# Design review: a minibinder for UPF0225 protein SAMN06296378_1899

Target, UPF0225 protein SAMN06296378_1899 from Salinibacterium xinjiangense: MKERARELKAFVGDEAARCPCRSGLRYGECCKPLHAGTSPAPTAERLMRSRFSAFATDDARYLLATWHSSTRPAGLTLDGTLRWTRLEILSRSRGGMLDNEGTVEFVAHFHSPDGRGSQRENSRFIRESGAWSYLDGVVE

Starting binder, 67 residues: QARRPREYSEEEQLEIARRFLEAGYAGAPEPTFRRWLREQGIPASEAQVRRMYREYGYGPQFRRALR

Predicted complex (target, then binder):
Amino acid sequence: MKERARELKAFVGDEAARCPCRSGLRYGECCKPLHAGTSPAPTAERLMRSRFSAFATDDARYLLATWHSSTRPAGLTLDGTLRWTRLEILSRSRGGMLDNEGTVEFVAHFHSPDGRGSQRENSRFIRESGAWSYLDGVVE
Amino acid sequence: QARRPREYSEEEQLEIARRFLEAGYAGAPEPTFRRWLREQGIPASEAQVRRMYREYGYGPQFRRALR
């Protein structure tokens, strides 16, 4: 049994813990309703935060479900040797409650067997039928 | 593994990228790509790993490269 995988599952189950996306809210009041499907993300940024939390909690199902169908991979393998640690939102363009498209530029931080690292991406999002989906992005 | 690997053509790099995506690693960071290359027996220097990762992208941009 992998120690990392066990910790990730425990973290997902703790609604009182701080949300992995670092919004400052508890998981149960932040990304949990989106992960559970009880409410849609109201903005592109909220979707981005929920997807980061899903990466941090090894939730491939949520990631695939929120990927736009035109760009969705056939399957998703999450690297269990990574620990996603922090999300920084750098900028946004559109993506609000009245928009149907938008972008979010961010840095996602992680630990890997090679040490600490980060990935900067400017991601595009599209809203269709009231639901935001991740479309694609440019990795820096 | 310190050997200087050969240059990969654009088409070879695209095929490597396609296989990485088919293995399910869309959106994965560069260390995952580096480890995967090692597992596939594809020699690459640190500079080649970084160049392939940045040039072709390993998420949605990668999909565009395959079209």

The binder began with a loop lying across target W67, P73, T77, L82, W84 and F110. Its helix 2 reached target D79 and D114, while helices 3 and 4 met a strand surface including target Q119, Y134, D136 and V139. All structures and outcomes here came from computational prediction, and none was measured. Each trial was compared with the working design, the best one up to that point.

## 1. P29V, T32F, P60F

Binder P29 rested against target L82, W84 and F110, T32 hydrogen-bonded to target D79, and P60 touched target Y134 and D136. The variant was predicted to bind more weakly and was dropped. It could not be placed reliably, perhaps because it gave up two backbone-stiffening prolines and a hydrogen bond at once.

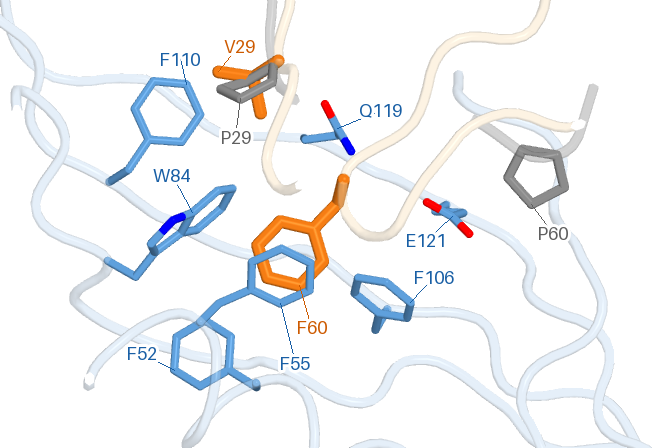
P60F and P29V, with old side chains gray, new ones orange and target residues, including F55, W84 and F110, blue. The close-ups each come from a single predicted structure, whose polar contacts are dashed; the text counts only contacts that most of the models share.

## 2. A26V, G27L

In the binder's loop, A26 touched target W67 and P73, while G27 made no lasting contact. Tighter binding was predicted, and this became the working design. V26 kept alanine's partners, and L27 reached target F55, W67 and Y134, probably burying aromatic surface that glycine had left uncovered. Binder Y58 also settled against target Q119 and V139.

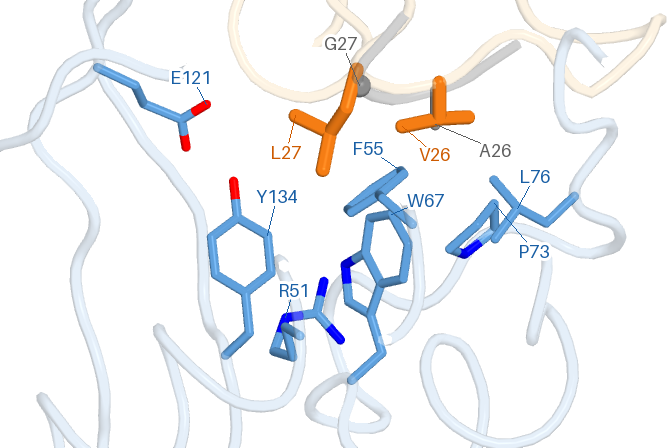
G27L and A26V beside target F55, W67, P73 and Y134.

## 3. G24L, V26L, R64V

Binder G24 shared a backbone hydrogen bond with target T77, V26 lay against target W67 and P73, and R64 in helix 4 no longer had a steady partner. Predicted binding was far weaker, so the substitutions were discarded. No trustworthy pose emerged. The loop may need glycine's backbone freedom at 24, or lack room for the leucines.

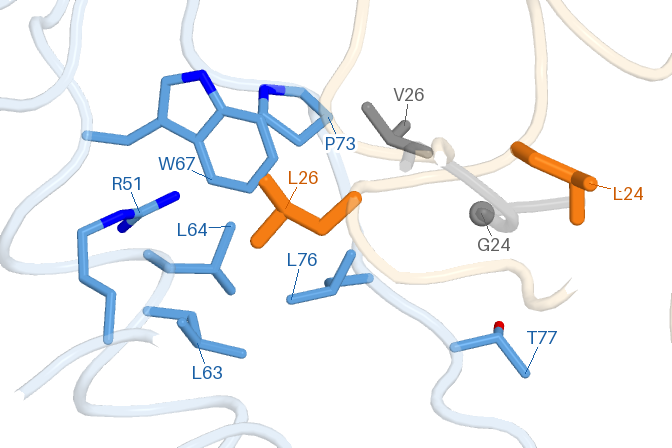
V26L and G24L with target W67, P73, L76 and T77.

## 4. L27A, A28P, Q61K

Binder L27 covered target F55, W67 and Y134, A28 grazed target Q119, and Q61 was free. This variant was predicted to bind much more weakly and was set aside. The binder shifted, and the backbone of A27 and P28 hydrogen-bonded to target Q119. Those bonds apparently could not replace leucine's hydrophobic contact, though the proline may also have distorted the loop.

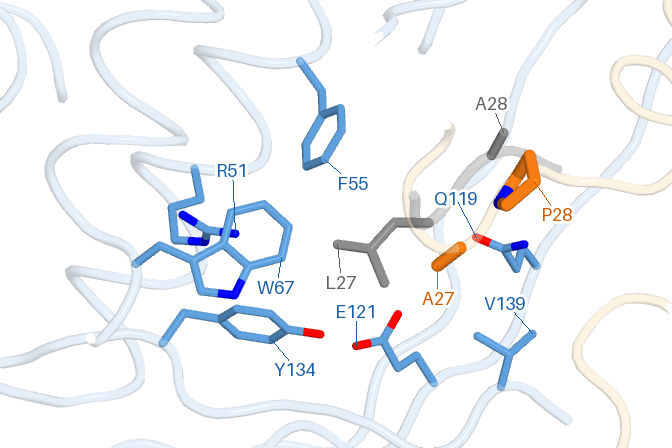
L27A and A28P near target F55, W67, Q119 and Y134.

## 5. R34K, V49I, Y53W

Binder R34 formed a salt bridge with target D114. In helix 3, V49 had no target partner and Y53 hydrogen-bonded to target Q119. The trio was predicted to bind more tightly and was carried forward. K34 preserved the bridge, I49 stayed off the target, and W53 traded the hydrogen bond for contact with target Q119 and V139. The broader ring plausibly covered this surface better.

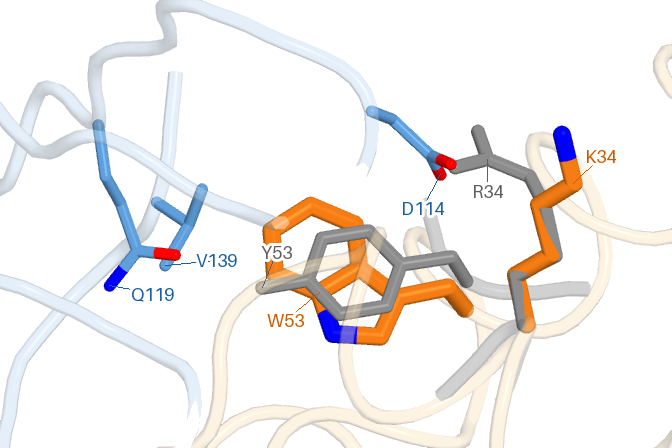
Y53W and R34K with target D114, Q119 and V139.

## 6. R3L, F33L, L37A

Neither binder R3, near the N terminus, nor F33 and L37 in helix 2 held a steady target contact. The prediction was for much weaker binding, and the working design stood. The replacements also stayed off the target, and binder R35 gained a hydrogen bond to target T81, so the contacts did not explain the loss. Shrinking two hydrophobic residues may have loosened the binder's core.

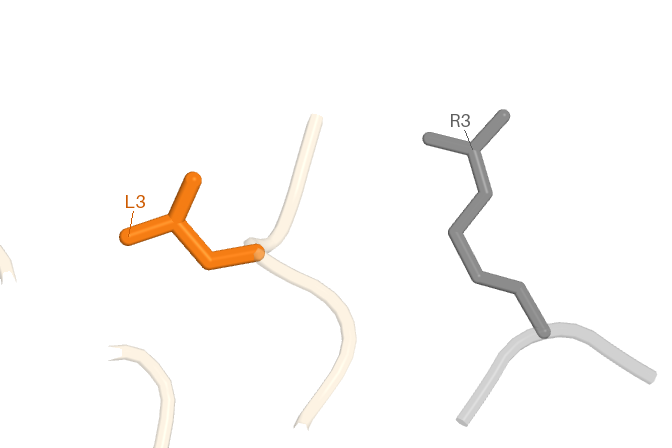
R3L, with no target residue close enough to draw.

## 7. F33L, G57A, G59N

Binder F33, G57 in helix 3 and G59 in the following loop all lacked lasting target contacts. With these substitutions the binder was predicted to bind more tightly, and all were kept. The new residues stayed off the target, but binder R54 and R67 gained hydrogen bonds to the backbone of target V139 and S70, respectively. Replacing two glycines may have steadied the binder's C-terminal region. F33L was evidently tolerable here, making L37A or R3L the likelier cause in trial 6.

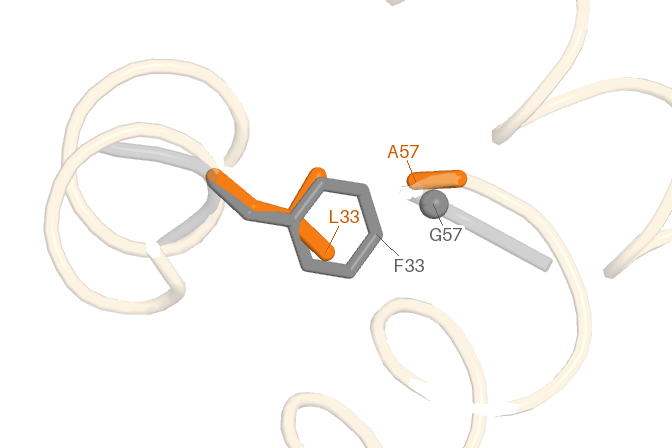
F33L and G57A, with no target residue within drawing range.

## 8. G24L, L27F, W53L

Binder G24 bonded to the backbone of target T77, L27 sat on target F55, W67 and Y134, and W53 covered target Q119 and V139. Predicted binding weakened sharply, and the variant was rejected. Its position on the target was uncertain. G24L had accompanied the same result in trial 3, so the other substitutions could not be judged separately.

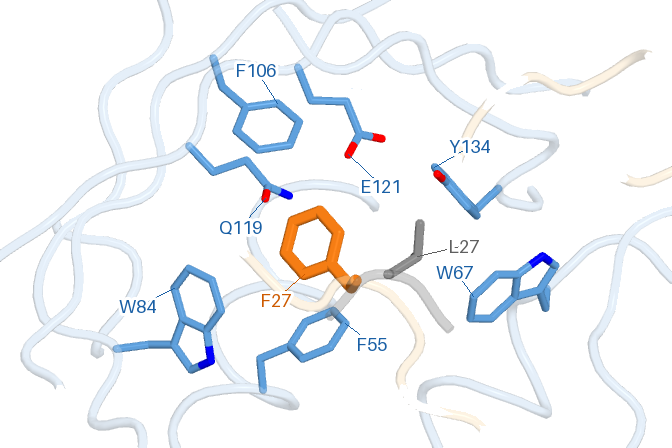
L27F among target F55, W67, W84 and Y134.

## 9. R35E, R67E

Binder R35 paired with target D79. The terminal R67 hydrogen-bonded to the backbone of target S69, S70 and R72 and leaned on T71. The double charge reversal was predicted to bind far more weakly and was not kept. Neither glutamate held a contact, and binder R54 lost its bond to target V139. Glutamate would be expected to repel aspartate and cannot donate hydrogen bonds to backbone carbonyls.

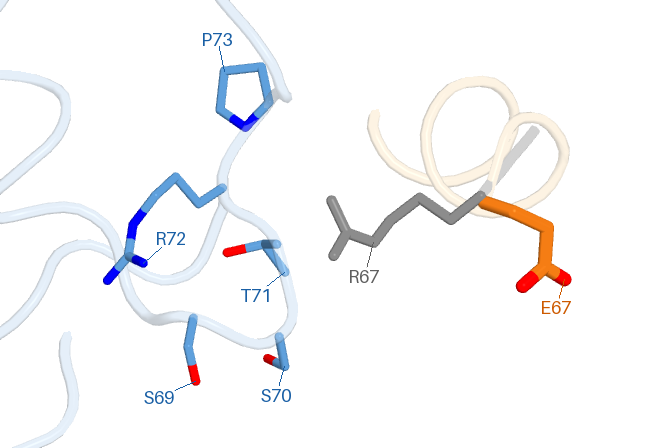
R67E beside the target loop from S69 to P73.

## 10. R4E, L14R, K34R

Binder R4 and L14, the latter in helix 1, had no target partners, while K34 bridged to target D114. Predicted binding was about the same, leaving the working design in place. E4 and R14 made no contacts, and R34 kept the bridge. Either basic residue seemed adequate at 34, suggesting that the gain in trial 5 came from W53 or I49.

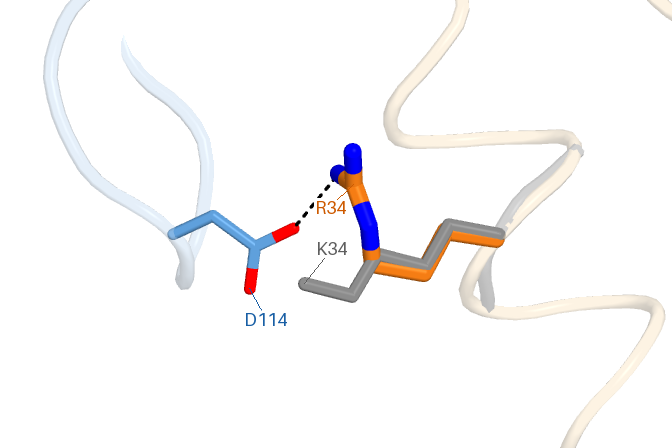
K34R next to target D114.

## 11. R35F, R54K, R67N

These binder arginines held separate sites: R35 at target D79, R54 at the backbone of target V139 and E140, and R67 at the target loop from S69 to R72. Much weaker binding was predicted, and the arginines stayed. None of the replacements kept a contact, and binder Y58 lost its hydrogen bonds to target Q119 and E121. Lysine's failure to bond at 54 hinted that arginine's multiple donors mattered beyond its charge.

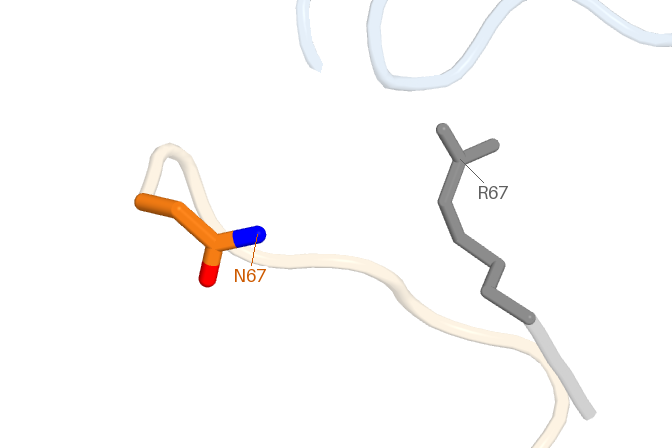
R67N, with no target residue near enough to show.

## 12. G24D, Y58L

Binder G24 made its backbone bond to target T77, while Y58 in helix 3 hydrogen-bonded to target Q119 and E121 and touched V139. The pair was predicted to bind far more weakly and was abandoned. As with every replacement of G24, no dependable pose was found. This suggested a need for glycine, although tyrosine's hydroxyl was removed too.

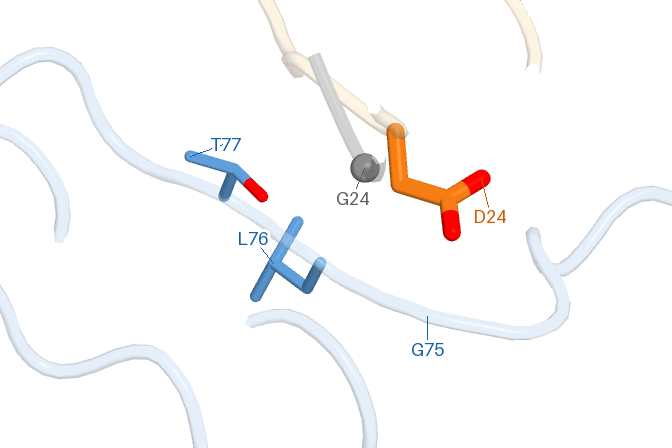
G24D alongside target G75, L76 and T77.

## 13. R35A, R54E

Binder R35 supplied the bridge to target D79, and R54 the bonds to target V139 and E140. Binding was predicted to be weaker, so neither substitution was retained. Both positions lost their contacts. The penalty was smaller than in trials 9 and 11, which also replaced R67, hinting that the terminal arginine contributed substantially.

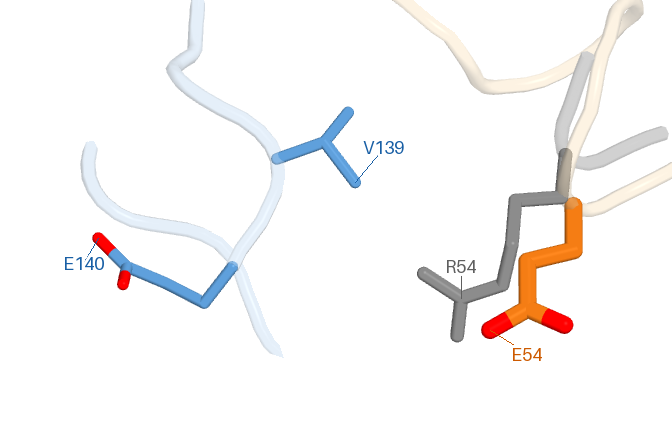
R54E near target V139 and E140.

## 14. V26L, R54N, Y58L

Binder V26 touched target W67 and P73, R54 bonded to target V139 and E140, and Y58 spanned target Q119, E121 and V139. A large drop in predicted binding ruled this variant out. L26 kept valine's partners, but N54 made no contact, L58 reached only target V139, and binder W53 slipped off that residue. Helix 3's lost hydrogen bonds offered the likeliest explanation.

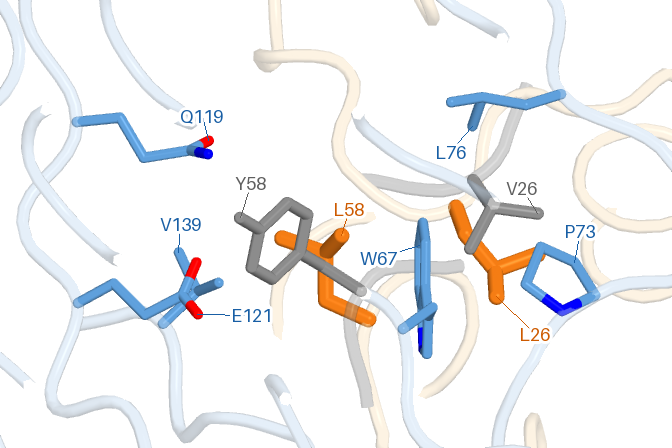
Y58L and V26L with target W67, P73, Q119, E121 and V139.

## 15. L27G, W53Y, Q61E

Two starting residues returned, replacing binder L27 on target F55, W67 and Y134, and W53 on target Q119 and V139. Binder Q61 had no partner. The result was predicted to bind much more weakly and went no further. Y53 kept tryptophan's partners and hydrogen-bonded to target Q119, while G27 and E61 made no contacts. As in trial 4, uncovering the aromatic patch was the probable cost.

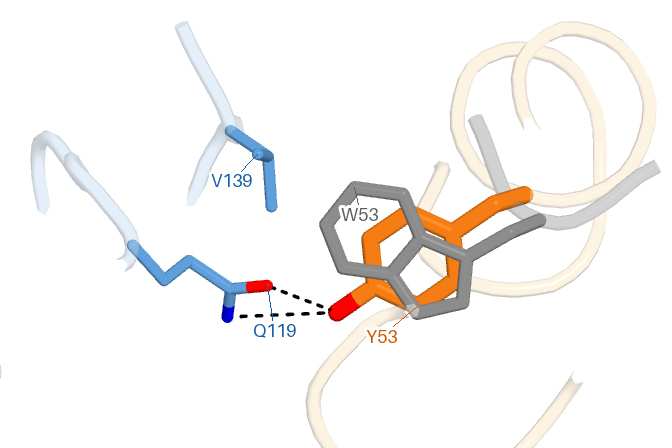
W53Y against target Q119 and V139.

## 16. T32K, P60H

Binder T32 hydrogen-bonded to target D79, and P60 rested on target D136. Far weaker binding was predicted, and the working design was unchanged. K32 formed a salt bridge with target D79, but H60 lost contact and the binder shifted, breaking its K34 bridge to target D114 and loosening R67. The new charge pair apparently did not offset the displacement.

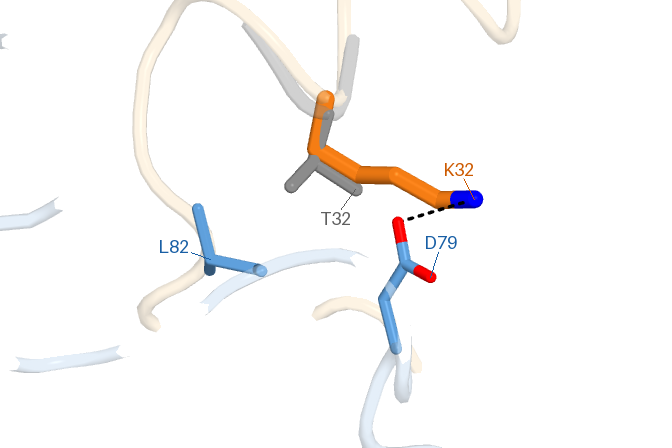
T32K with target D79 and L82.

## 17. Y25W, K34T, R35F

Binder Y25 lay against target T77, while K34 and R35 bridged to target D114 and D79. This combination was predicted to bind much more weakly and was discarded. It had no convincing pose. Removing both positive charges from helix 2 was a plausible cause, though the larger ring at 25 may have contributed.

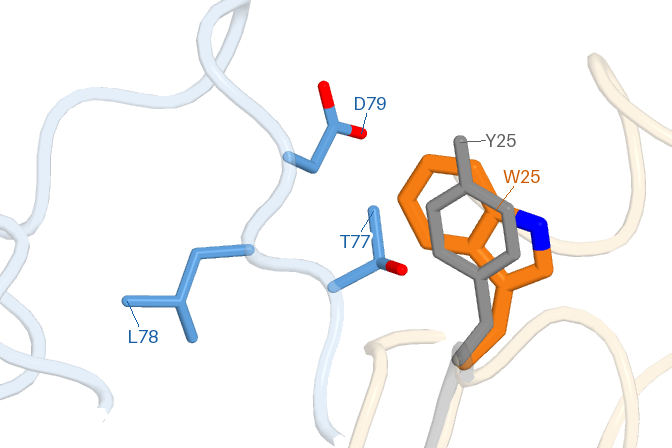
Y25W beside target T77, L78 and D79.

## 18. K34D, R54Q

Binder K34 paired with target D114, and R54 bonded to the backbone of target V139 and E140. The variant was predicted to bind more weakly and was not adopted. D34 placed a like charge beside target D114, and Q54 only brushed target V139. Repulsion and lost hydrogen bonds probably both counted.

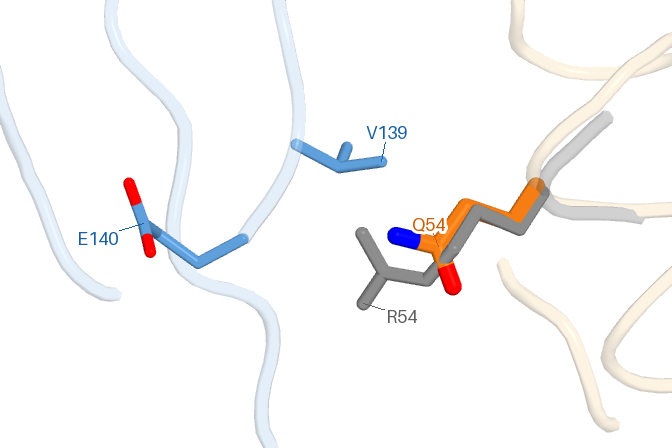
R54Q by target V139 and E140.

## The final design

The best design came from trial 7 and carried A26V, G27L, F33L, R34K, V49I, Y53W, G57A and G59N. It was predicted to bind far more tightly than the start, with a confidently modelled interface.

Final binder: QARRPREYSEEEQLEIARRFLEAGYVLAPEPTLKRWLREQGIPASEAQIRRMWREYAYNPQFRRALR

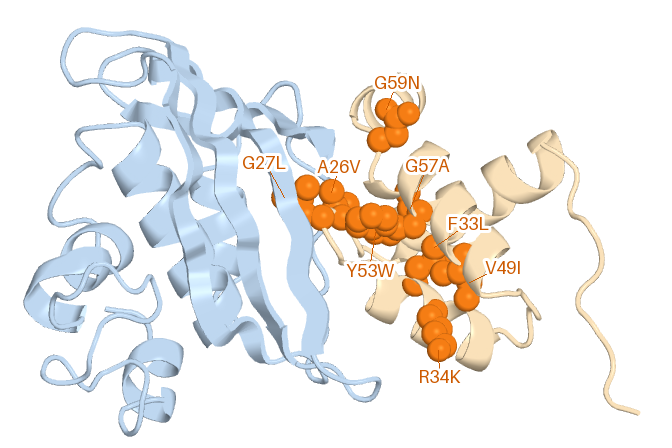
The final complex, with the target pale blue, the binder pale orange and side chains that differ from the start as orange spheres.

## What this target wants

Substitutions were always tested in groups, so individual roles remained inferences. The predictions favored a binder loop with glycine at 24 against target T77, valine at 26 on target W67 and P73, and leucine at 27 over target F55, W67 and Y134. Proline at 29 covered target L82, W84 and F110.

Around that hydrophobic center, they favored binder T32 and R35 facing target D79, and lysine or arginine at 34 facing target D114. Binder W53 and Y58 suited target Q119 and V139, with the tyrosine also bonding to target E121. Arginines at binder 54 and 67 held exposed target backbone, and P60 rested on target D136.

The predictions argued against replacing binder G24, shrinking L27, losing Y58's hydrogen bonds, or putting acidic residues at 34, 35, 54 or 67. Binder positions off the interface also deserved care, since changes there alone moved predicted binding in both directions.